# A nanobody against a TipAS antibiotic-recognition domain

## The covered surface

The binder covered a patch of helices and loops, where exposed hydrophobic side chains lay beside lysines and glutamates. The target was a TipAS antibiotic-recognition domain-containing protein from an Actinomycetota bacterium, possibly just one domain of it. All structures and binding effects described here were computed predictions, not measurements.

Target: MIENPYAKEAEALWANEYRASVKRFGLLTDSQQSEAANQGEIIRDELAPLFLSGLPVDADRVQALVKAHHDWVCLFWSPTREQYIALGEMYSADPRFTEFYEVKAKGLTEFIGEAIRVWSEANL

Starting nanobody: QVQLQESGGGLVQAGGSLRLSCAASEHISDIYRAGWFRQAPGKEREFVAAINVDDGEAYYADSVKGRFTISRDNAKRTQYLQMSSLKPEDTAVYYCAAIDQRLKYRDSRSRRYWGQGTQVTVSS

The two are predicted to dock like this:
Amino acid sequence: MIENPYAKEAEALWANEYRASVKRFGLLTDSQQSEAANQGEIIRDELAPLFLSGLPVDADRVQALVKAHHDWVCLFWSPTREQYIALGEMYSADPRFTEFYEVKAKGLTEFIGEAIRVWSEANL
Amino acid sequence: QVQLQESGGGLVQAGGSLRLSCAASEHISDIYRAGWFRQAPGKEREFVAAINVDDGEAYYADSVKGRFTISRDNAKRTQYLQMSSLKPEDTAVYYCAAIDQRLKYRDSRSRRYWGQGTQVTVSS
Repeated sequence: MIENPYAKEAEALWANEYRASVKRFGLLTDSQQSEAANQGEIIRDELAPLFLSGLPVDADRVQALVKAHHDWVCLFWSPTREQYIALGEMYSADPRFTEFYEVKAKGLTEFIGEAIRVWSEANL
Repeated sequence: QVQLQESGGGLVQAGGSLRLSCAASEHISDIYRAGWFRQAPGKEREFVAAINVDDGEAYYADSVKGRFTISRDNAKRTQYLQMSSLKPEDTAVYYCAAIDQRLKYRDSRSRRYWGQGTQVTVSS
């Protein structure tokens, strides 16, 4: 039986930067937090119908949304290729992020994680 | 070769109802999701509703939520879209879709099966 090695590896490798990002988000004003959360919701809400339509992670429209997600993340920290891949994998490991995506579609969390890996390998 | 065939389209007054049906010409193994999409003239095809085959969980575009209901009879391999409170902006060609399980990740050969479409026209 093989555990999900990406979730454990991401936690071990990037936990401090991940926690720092969460802490910085918590220090933002209510208005800044609302704007940041709104962009994440926009990206999720646009991604869900593409996933539900059966597009693969490497489809152009999916990859464009990952670029938007990366631009959004870069407002808070500048991840390397491996750090961004690990961030995507952490979404499946942390119920707060899993629930954020799964409310729109079961399986969307794994989908965006794989889409992030594809985009990172091609662009970072 | 699998073909999906829609039926139930037509002309209806605003506020009215229609029920669309879609049946496969033969068994499609490994179907993960069934769905309905629509395309109005001059617009891109858009997501309307989807239902997961394994647990029956349904998803809807915001524009139809509360007015449309998707369902599926797995024994008959038939999906339905019950449309109520129809509006002129619901006018479109409606397509049913079936999505192979392999579409979940990077499989660029993932298969989506589409119907030929059925016209729904809602007069004001």

Numbering ran sequentially along each chain, without an antibody scheme. Residues belong to the binder unless labelled as the target's.

At the outset, Arg33 in CDR1 lay against target Phe51 and Leu52, with framework Phe37 and Phe47 alongside. CDR2 met target Lys106, and CDR3 reached from target Ser53 to Val118. A script chose the edits, and each mutant was built from and compared with the baseline, the best design so far.

## CDR3 and the target helix around Glu114

Introducing p.Arg106Val and p.Asp107Phe into CDR3 decreased the predicted affinity. Arg106 had rested on target Val57 and Val118, near the like charge of target Arg117, while Asp107 grazed target Pro56. The more hydrophobic pair yielded no reliable pose, leaving the cause unclear, and the starting design remained the baseline.

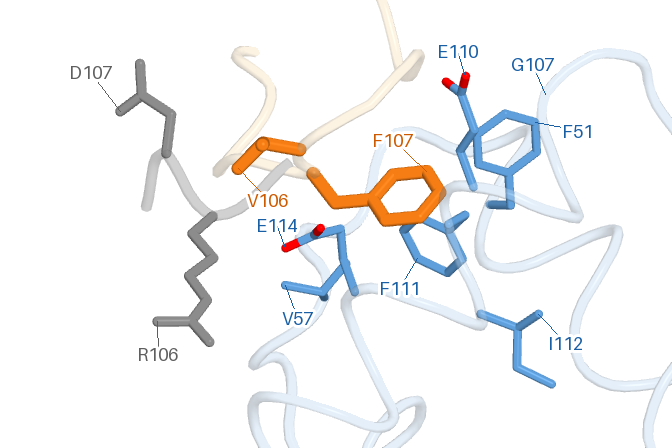
The p.Arg106Val and p.Asp107Phe mutant laid onto the earlier pose near target Val57 and Glu114, with old side chains gray, new ones orange and target residues blue. Each close-up shows one of several predicted models, with close polar atoms joined by dashes; some don't hold up in repeat predictions, and the text doesn't count them.

It seemed that p.Leu103Val with p.Tyr105Arg, both in CDR3, was unfavorable to predicted binding. Leu103 had made no lasting contact, and Tyr105 had leaned on target Glu110. Arginine might have paired with that glutamate, but the mutant could not be placed with confidence and was dropped.

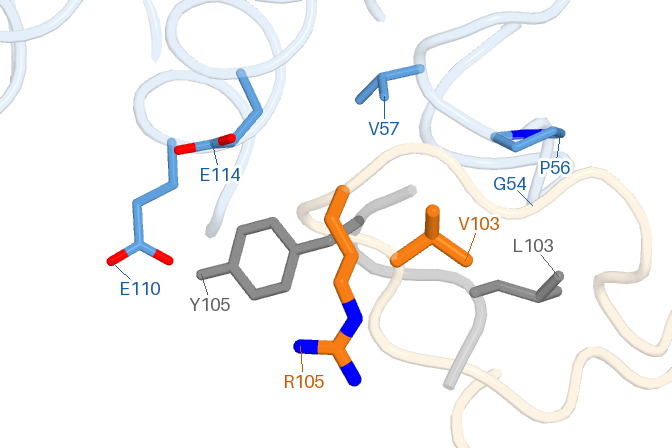
The p.Leu103Val and p.Tyr105Arg edits near target Val57, Glu110 and Glu114.

The short version for p.Tyr32Asn in CDR1 with p.Lys104Ser in CDR3: likely better binding. Tyr32 had brushed target Phe51 and Lys106, whereas Asn32 made no stable contact. Ser104 skimmed target Glu114, where the lysine had held nothing.

The pose shifted, however, and Gln101 now lay against target Phe51 and Gly54, hydrogen-bonding to the latter's backbone. The smaller side chains may have let the binder settle differently, though neither could be credited alone. This mutant became the baseline.

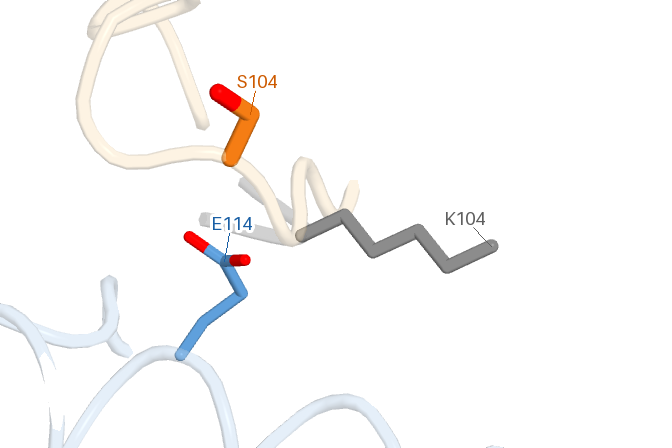
The p.Lys104Ser edit beside target Glu114, with the old binder laid onto the new pose.

## Around target Phe51 and Phe111

Carrying p.Arg33Lys and p.Leu103Val, the binder was predicted to attach much less firmly. In the shifted pose, Arg33 had covered target Phe51 and Leu52 and hydrogen-bonded to the Phe51 backbone, while Leu103 touched target Phe51, Glu110 and Phe111. No dependable pose emerged, perhaps because both neighbors of target Phe51 shrank at once. The baseline stood.

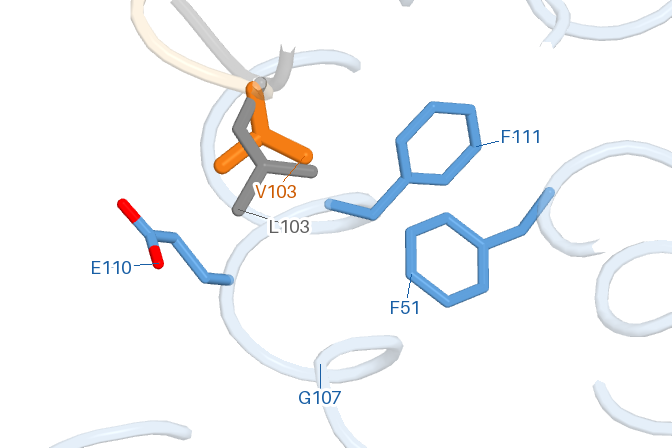
The p.Leu103Val edit beside target Phe51, Glu110 and Phe111.

In the mutant with p.Arg33Lys and p.Tyr105Pro, the modelled hold on the target was weaker. Lys33 kept the backbone hydrogen bond and the contact with target Leu52 but no longer packed against target Phe51. Pro105 gave up the tyrosine's contact with target Val118 and only grazed target Glu114.

Gln101 moved its hydrogen bond from target Gly54 to Phe51, and Ser110 bonded to the Gly54 backbone instead. The lost packing may have outweighed these gains, and the pair was set aside.

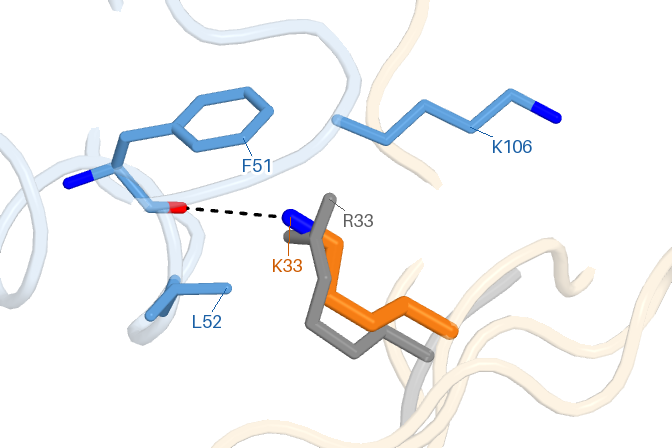
The p.Arg33Lys edit beside target Phe51, Leu52 and Lys106.

For p.Leu103Val with p.Tyr105Pro, the computed consequence was that binding improved. Val103 left target Phe51 and sat against target Glu110, Phe111 and Glu114, while Pro105 again traded target Val118 for a light touch on Glu114. The Gln101 and Ser110 rearrangement recurred, Arg112 lost contact with target Leu55, and the Arg106 backbone gained a hydrogen bond to target Glu114.

Branched valine and cyclic proline both restrict the backbone, and together may have shaped CDR3 to suit this helix. Each had fared poorly beside p.Arg33Lys, so context evidently mattered. Both edits entered the baseline.

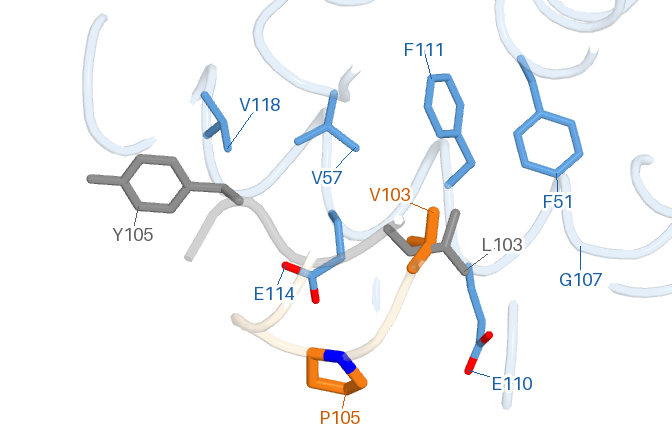
The p.Leu103Val and p.Tyr105Pro edits near target Phe111, Glu114 and Val118.

## Along the target stretch from Phe51 to Val57

Introducing p.Arg33Ser and p.Arg106Leu greatly decreased the predicted affinity. Arg33 had covered target Phe51 and Leu52, which serine was probably too short to reach. Leucine removed a like charge near target Arg117, but Arg106 had also packed against that residue. No credible pose remained, and neither edit was kept.

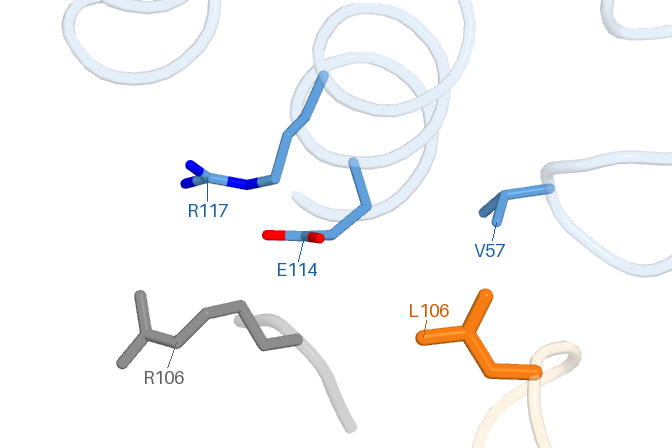
The p.Arg106Leu edit laid onto the earlier pose near target Val57, Glu114 and Arg117.

It seemed that p.Asn52Tyr in CDR2 with p.Ile99Leu in CDR3 was highly unfavorable to predicted binding. Asn52 had only just reached target Lys106, and Ile99 had rested on target Ser53. With the pose uncertain, the effect of the added ring could not be separated from that of leucine's different branching. The baseline was retained.

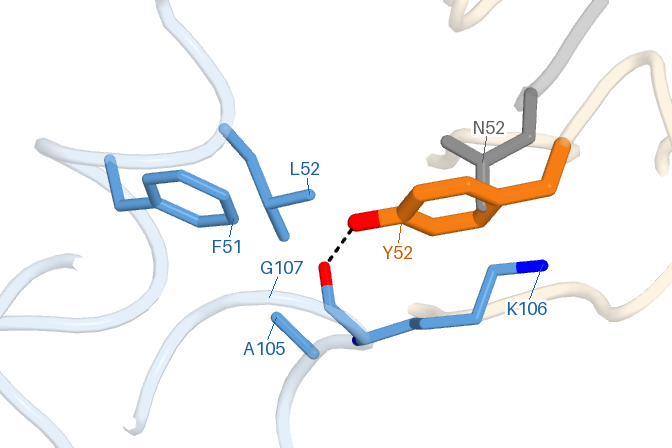
The p.Asn52Tyr edit near target Phe51, Leu52 and Lys106.

The short version for p.Ser104Lys with p.Ser110Leu in CDR3: likely much worse binding. The restored Lys104 formed a salt bridge with target Glu110, replacing serine's faint contact with target Glu114. Leu110 lay on target Gly54 and Pro56 but lacked the hydroxyl to bond to the Gly54 backbone.

The hydrogen bonds from Gln101 to target Phe51 and from Arg106 to target Glu114 also disappeared. An exposed salt bridge apparently could not offset these losses, and the mutant was discarded.

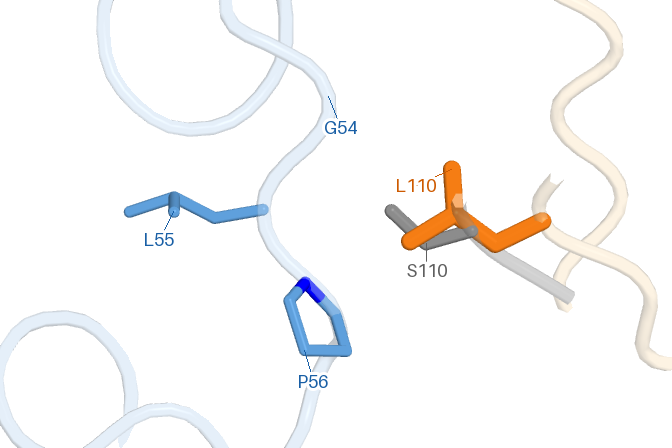
The p.Ser110Leu edit beside target Gly54, Leu55 and Pro56.

Carrying p.Arg33Glu and p.Ile99Thr, the binder was expected to attach far less firmly. The edits reversed the charge beside target Phe51 and Leu52 and put a smaller, polar side chain where isoleucine had met target Ser53. Either could have disturbed the packing, but no trustworthy pose was available to tell. Neither was carried forward.

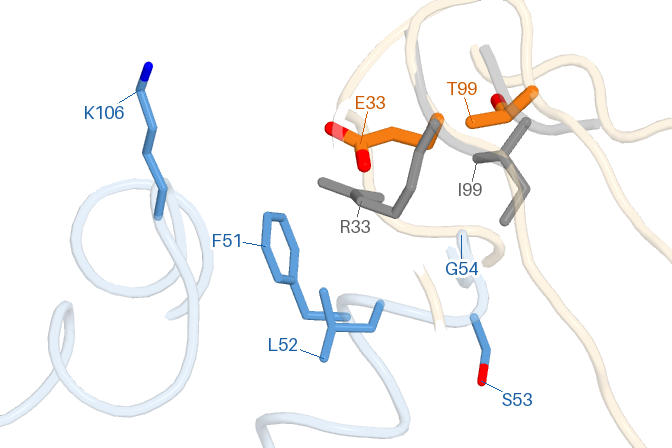
The p.Arg33Glu and p.Ile99Thr mutant laid onto the earlier pose near target Phe51, Leu52 and Ser53.

In the mutant with p.Arg33Glu and p.Arg112Asp, the predicted hold was much weaker. Arg112, in CDR3, had hydrogen-bonded to the target Ser53 backbone and lain against target Gly54. The binding mode became uncertain, plausibly because carboxylates cannot donate hydrogen bonds to backbone carbonyls as arginine can. The baseline did not change.

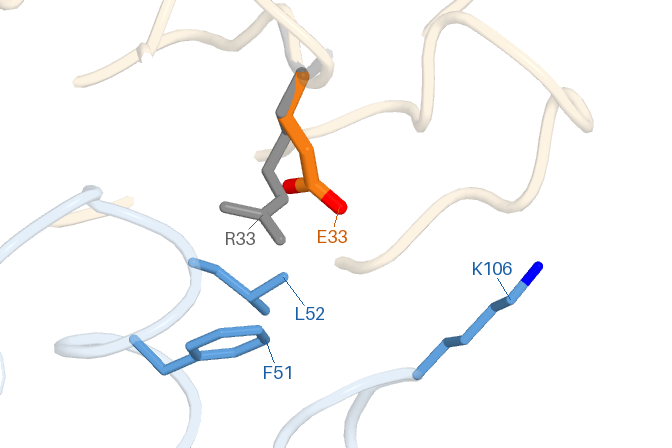
The p.Arg33Glu edit laid onto the earlier pose near target Phe51, Leu52 and Lys106.

## Target Leu52, Lys106 and their surroundings

For p.Arg33Lys with p.Asn52Phe, the computed consequence was that binding improved. Lys33 exchanged arginine's packing on target Phe51 and Leu52 for a hydrogen bond to the Phe51 backbone. Phe52 covered both of those residues as well as target Lys106, which asparagine had hardly reached. Tyr59 also gained contact with target Lys106.

The ring appeared to take over the hydrophobic role of Arg33, which could explain why lysine was acceptable here after its earlier setbacks. The pair joined the baseline.

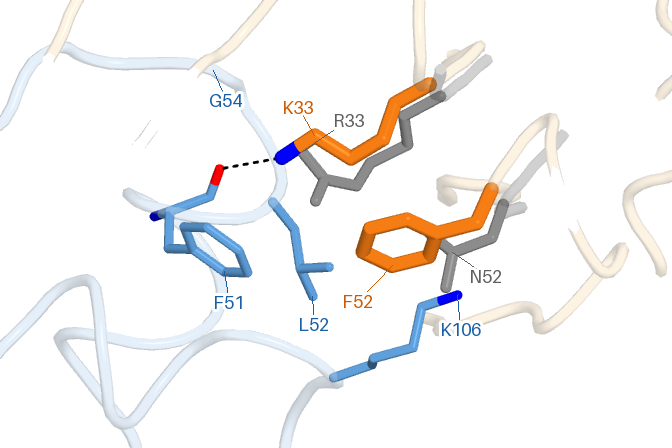
The p.Arg33Lys and p.Asn52Phe edits beside target Phe51, Leu52 and Lys106.

Introducing p.Ile99Leu and p.Ser108Gly into CDR3 sharply decreased the predicted affinity. Ile99 had touched target Ser53 and Ser108 had touched target Val57, and the mutant found no convincing pose. Leucine at 99 had again accompanied a large loss, although glycine could also have loosened the loop. Both edits were dropped.

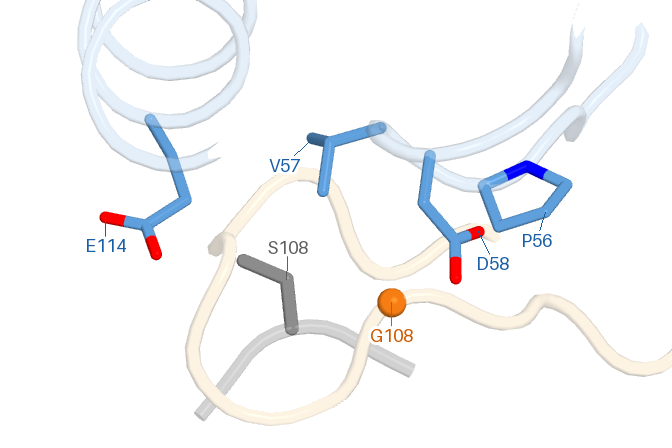
The p.Ser108Gly edit laid onto the earlier pose near target Pro56, Val57 and Asp58.

It seemed that p.Asn32Tyr with p.Phe52Glu was strongly unfavorable to predicted binding. Asn32 had no persistent contact to lose, but Phe52 had spanned target Phe51, Leu52 and Lys106. Glutamate might have complemented the lysine, yet probably suited the hydrophobic pair poorly. The pose was unresolved, and the baseline stayed.

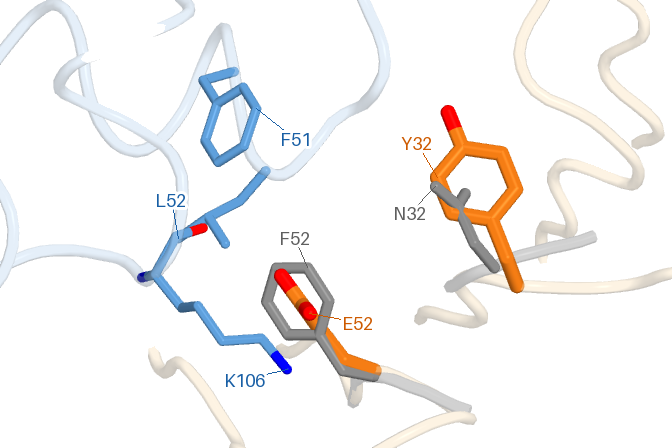
The p.Asn32Tyr and p.Phe52Glu mutant laid onto the earlier pose near target Phe51, Leu52 and Lys106.

The short version for p.Ala50Pro in CDR2 with p.Ser104Asn: likely far worse binding. Pro50 scarcely reached target Leu52, on which alanine had packed, and Asn104 met target Val118 instead of Glu114. The pose shifted, giving framework Glu44 a salt bridge with target Arg61 and the Phe47 backbone a hydrogen bond to target Ser53.

Tyr59, however, lost its contacts with target Lys104 and Ala105 and its hydrogen bond to the target Lys106 backbone. Proline may have distorted the strand leading into CDR2. The mutant was not kept.

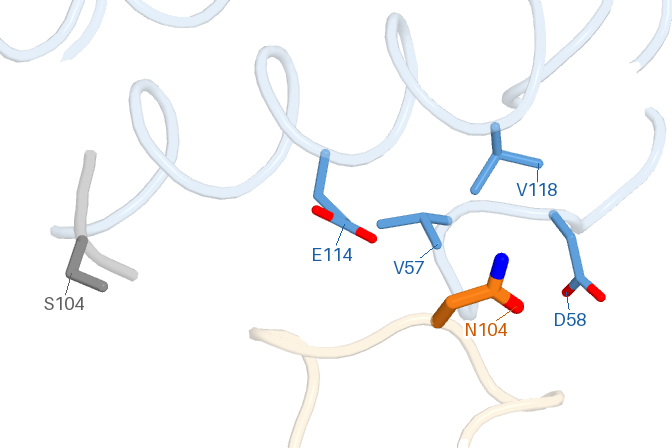
The p.Ser104Asn edit near target Val57, Glu114 and Val118, with the old binder laid onto the new pose.

Carrying p.Tyr59Leu in CDR2 and p.Gln101Trp in CDR3, the binder was predicted to attach much less firmly. Tyr59 had spanned target Leu52 and Lys104 through Lys106, bonding to the Lys106 backbone, while Gln101 had bonded to the backbone of target Phe51 and Leu55. Leucine offered no hydroxyl, and bulky tryptophan probably could not mimic the amide. No pose was well supported, and the baseline was kept.

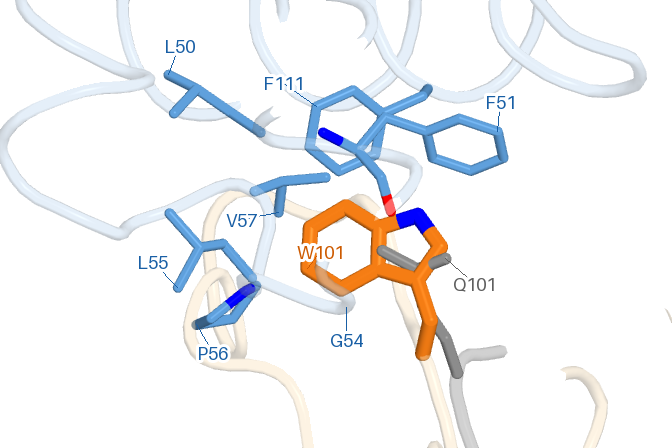
The p.Gln101Trp edit laid onto the earlier pose near target Phe51, Gly54 and Leu55.

## CDR3 at target Gly54 and Phe111

In the mutant with p.Val103Ile and p.Arg112Glu, the modelled hold was far weaker. Ile103 kept target Phe111 but exchanged Glu110 for Glu114, and Pro105 reached target Val118. Glu112 only skimmed target Ser53 and Gly54, losing arginine's backbone hydrogen bond.

The bonds from Ser110 to target Gly54 and from Arg106 to target Glu114 also went, although Arg106 no longer sat near the charge of target Arg117. CDR3 seemed to have lost its polar anchoring, and neither edit was adopted.

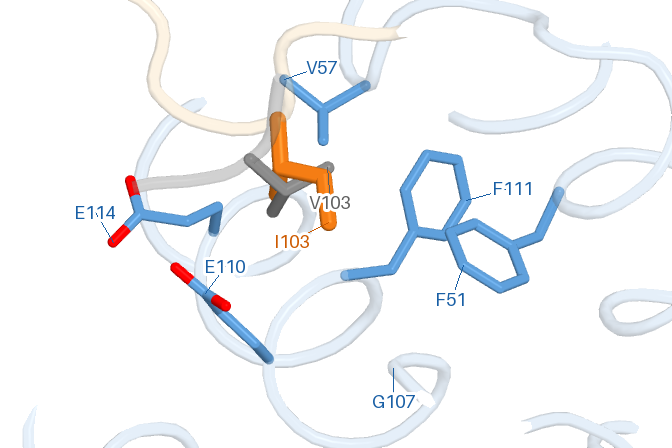
The p.Val103Ile edit near target Glu110, Phe111 and Glu114.

## The whole interface

The best design carried p.Tyr32Asn, p.Arg33Lys, p.Asn52Phe, p.Leu103Val, p.Lys104Ser and p.Tyr105Pro. It was predicted to bind far better than the start, with a confidently modelled interface.

Final nanobody: QVQLQESGGGLVQAGGSLRLSCAASEHISDINKAGWFRQAPGKEREFVAAIFVDDGEAYYADSVKGRFTISRDNAKRTQYLQMSSLKPEDTAVYYCAAIDQRVSPRDSRSRRYWGQGTQVTVSS

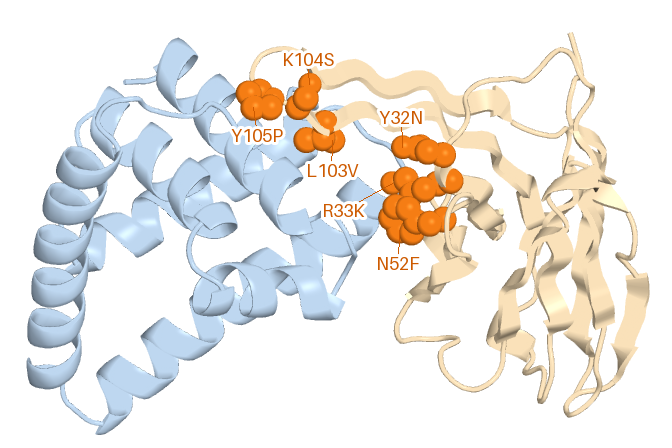
The final complex, with the target pale blue, the binder pale orange and the side chains that differ from the start as orange spheres.

The predictions favored hydrophobic cover for target Phe51 and Leu52, supplied by Phe52 with support from Phe47, Ala50 and Tyr59. Around target Lys106, they favored that tyrosine's hydrogen bond and salt bridges from Asp54 and Asp55. Along the target backbone from Phe51 to Leu55, they favored hydrogen-bond donors: Lys33, Gln101, Ser110 and Arg112. Phe37 and Ile99 covered target Ser53.

Against the target helix bearing Phe111 and Glu114, the preferred CDR3 had compact Val103, Ser104 and Pro105, with the Arg106 backbone bonded to target Glu114. Because edits came in pairs, these preferences applied to combinations, and Lys33 was favored only alongside Phe52.

The predictions argued against acidic residues at 33, 52 or 112, proline at 50, and replacing Ile99 or Arg106. They also disfavored giving up hydrogen bonds to the target backbone in exchange for hydrophobic bulk or a new salt bridge.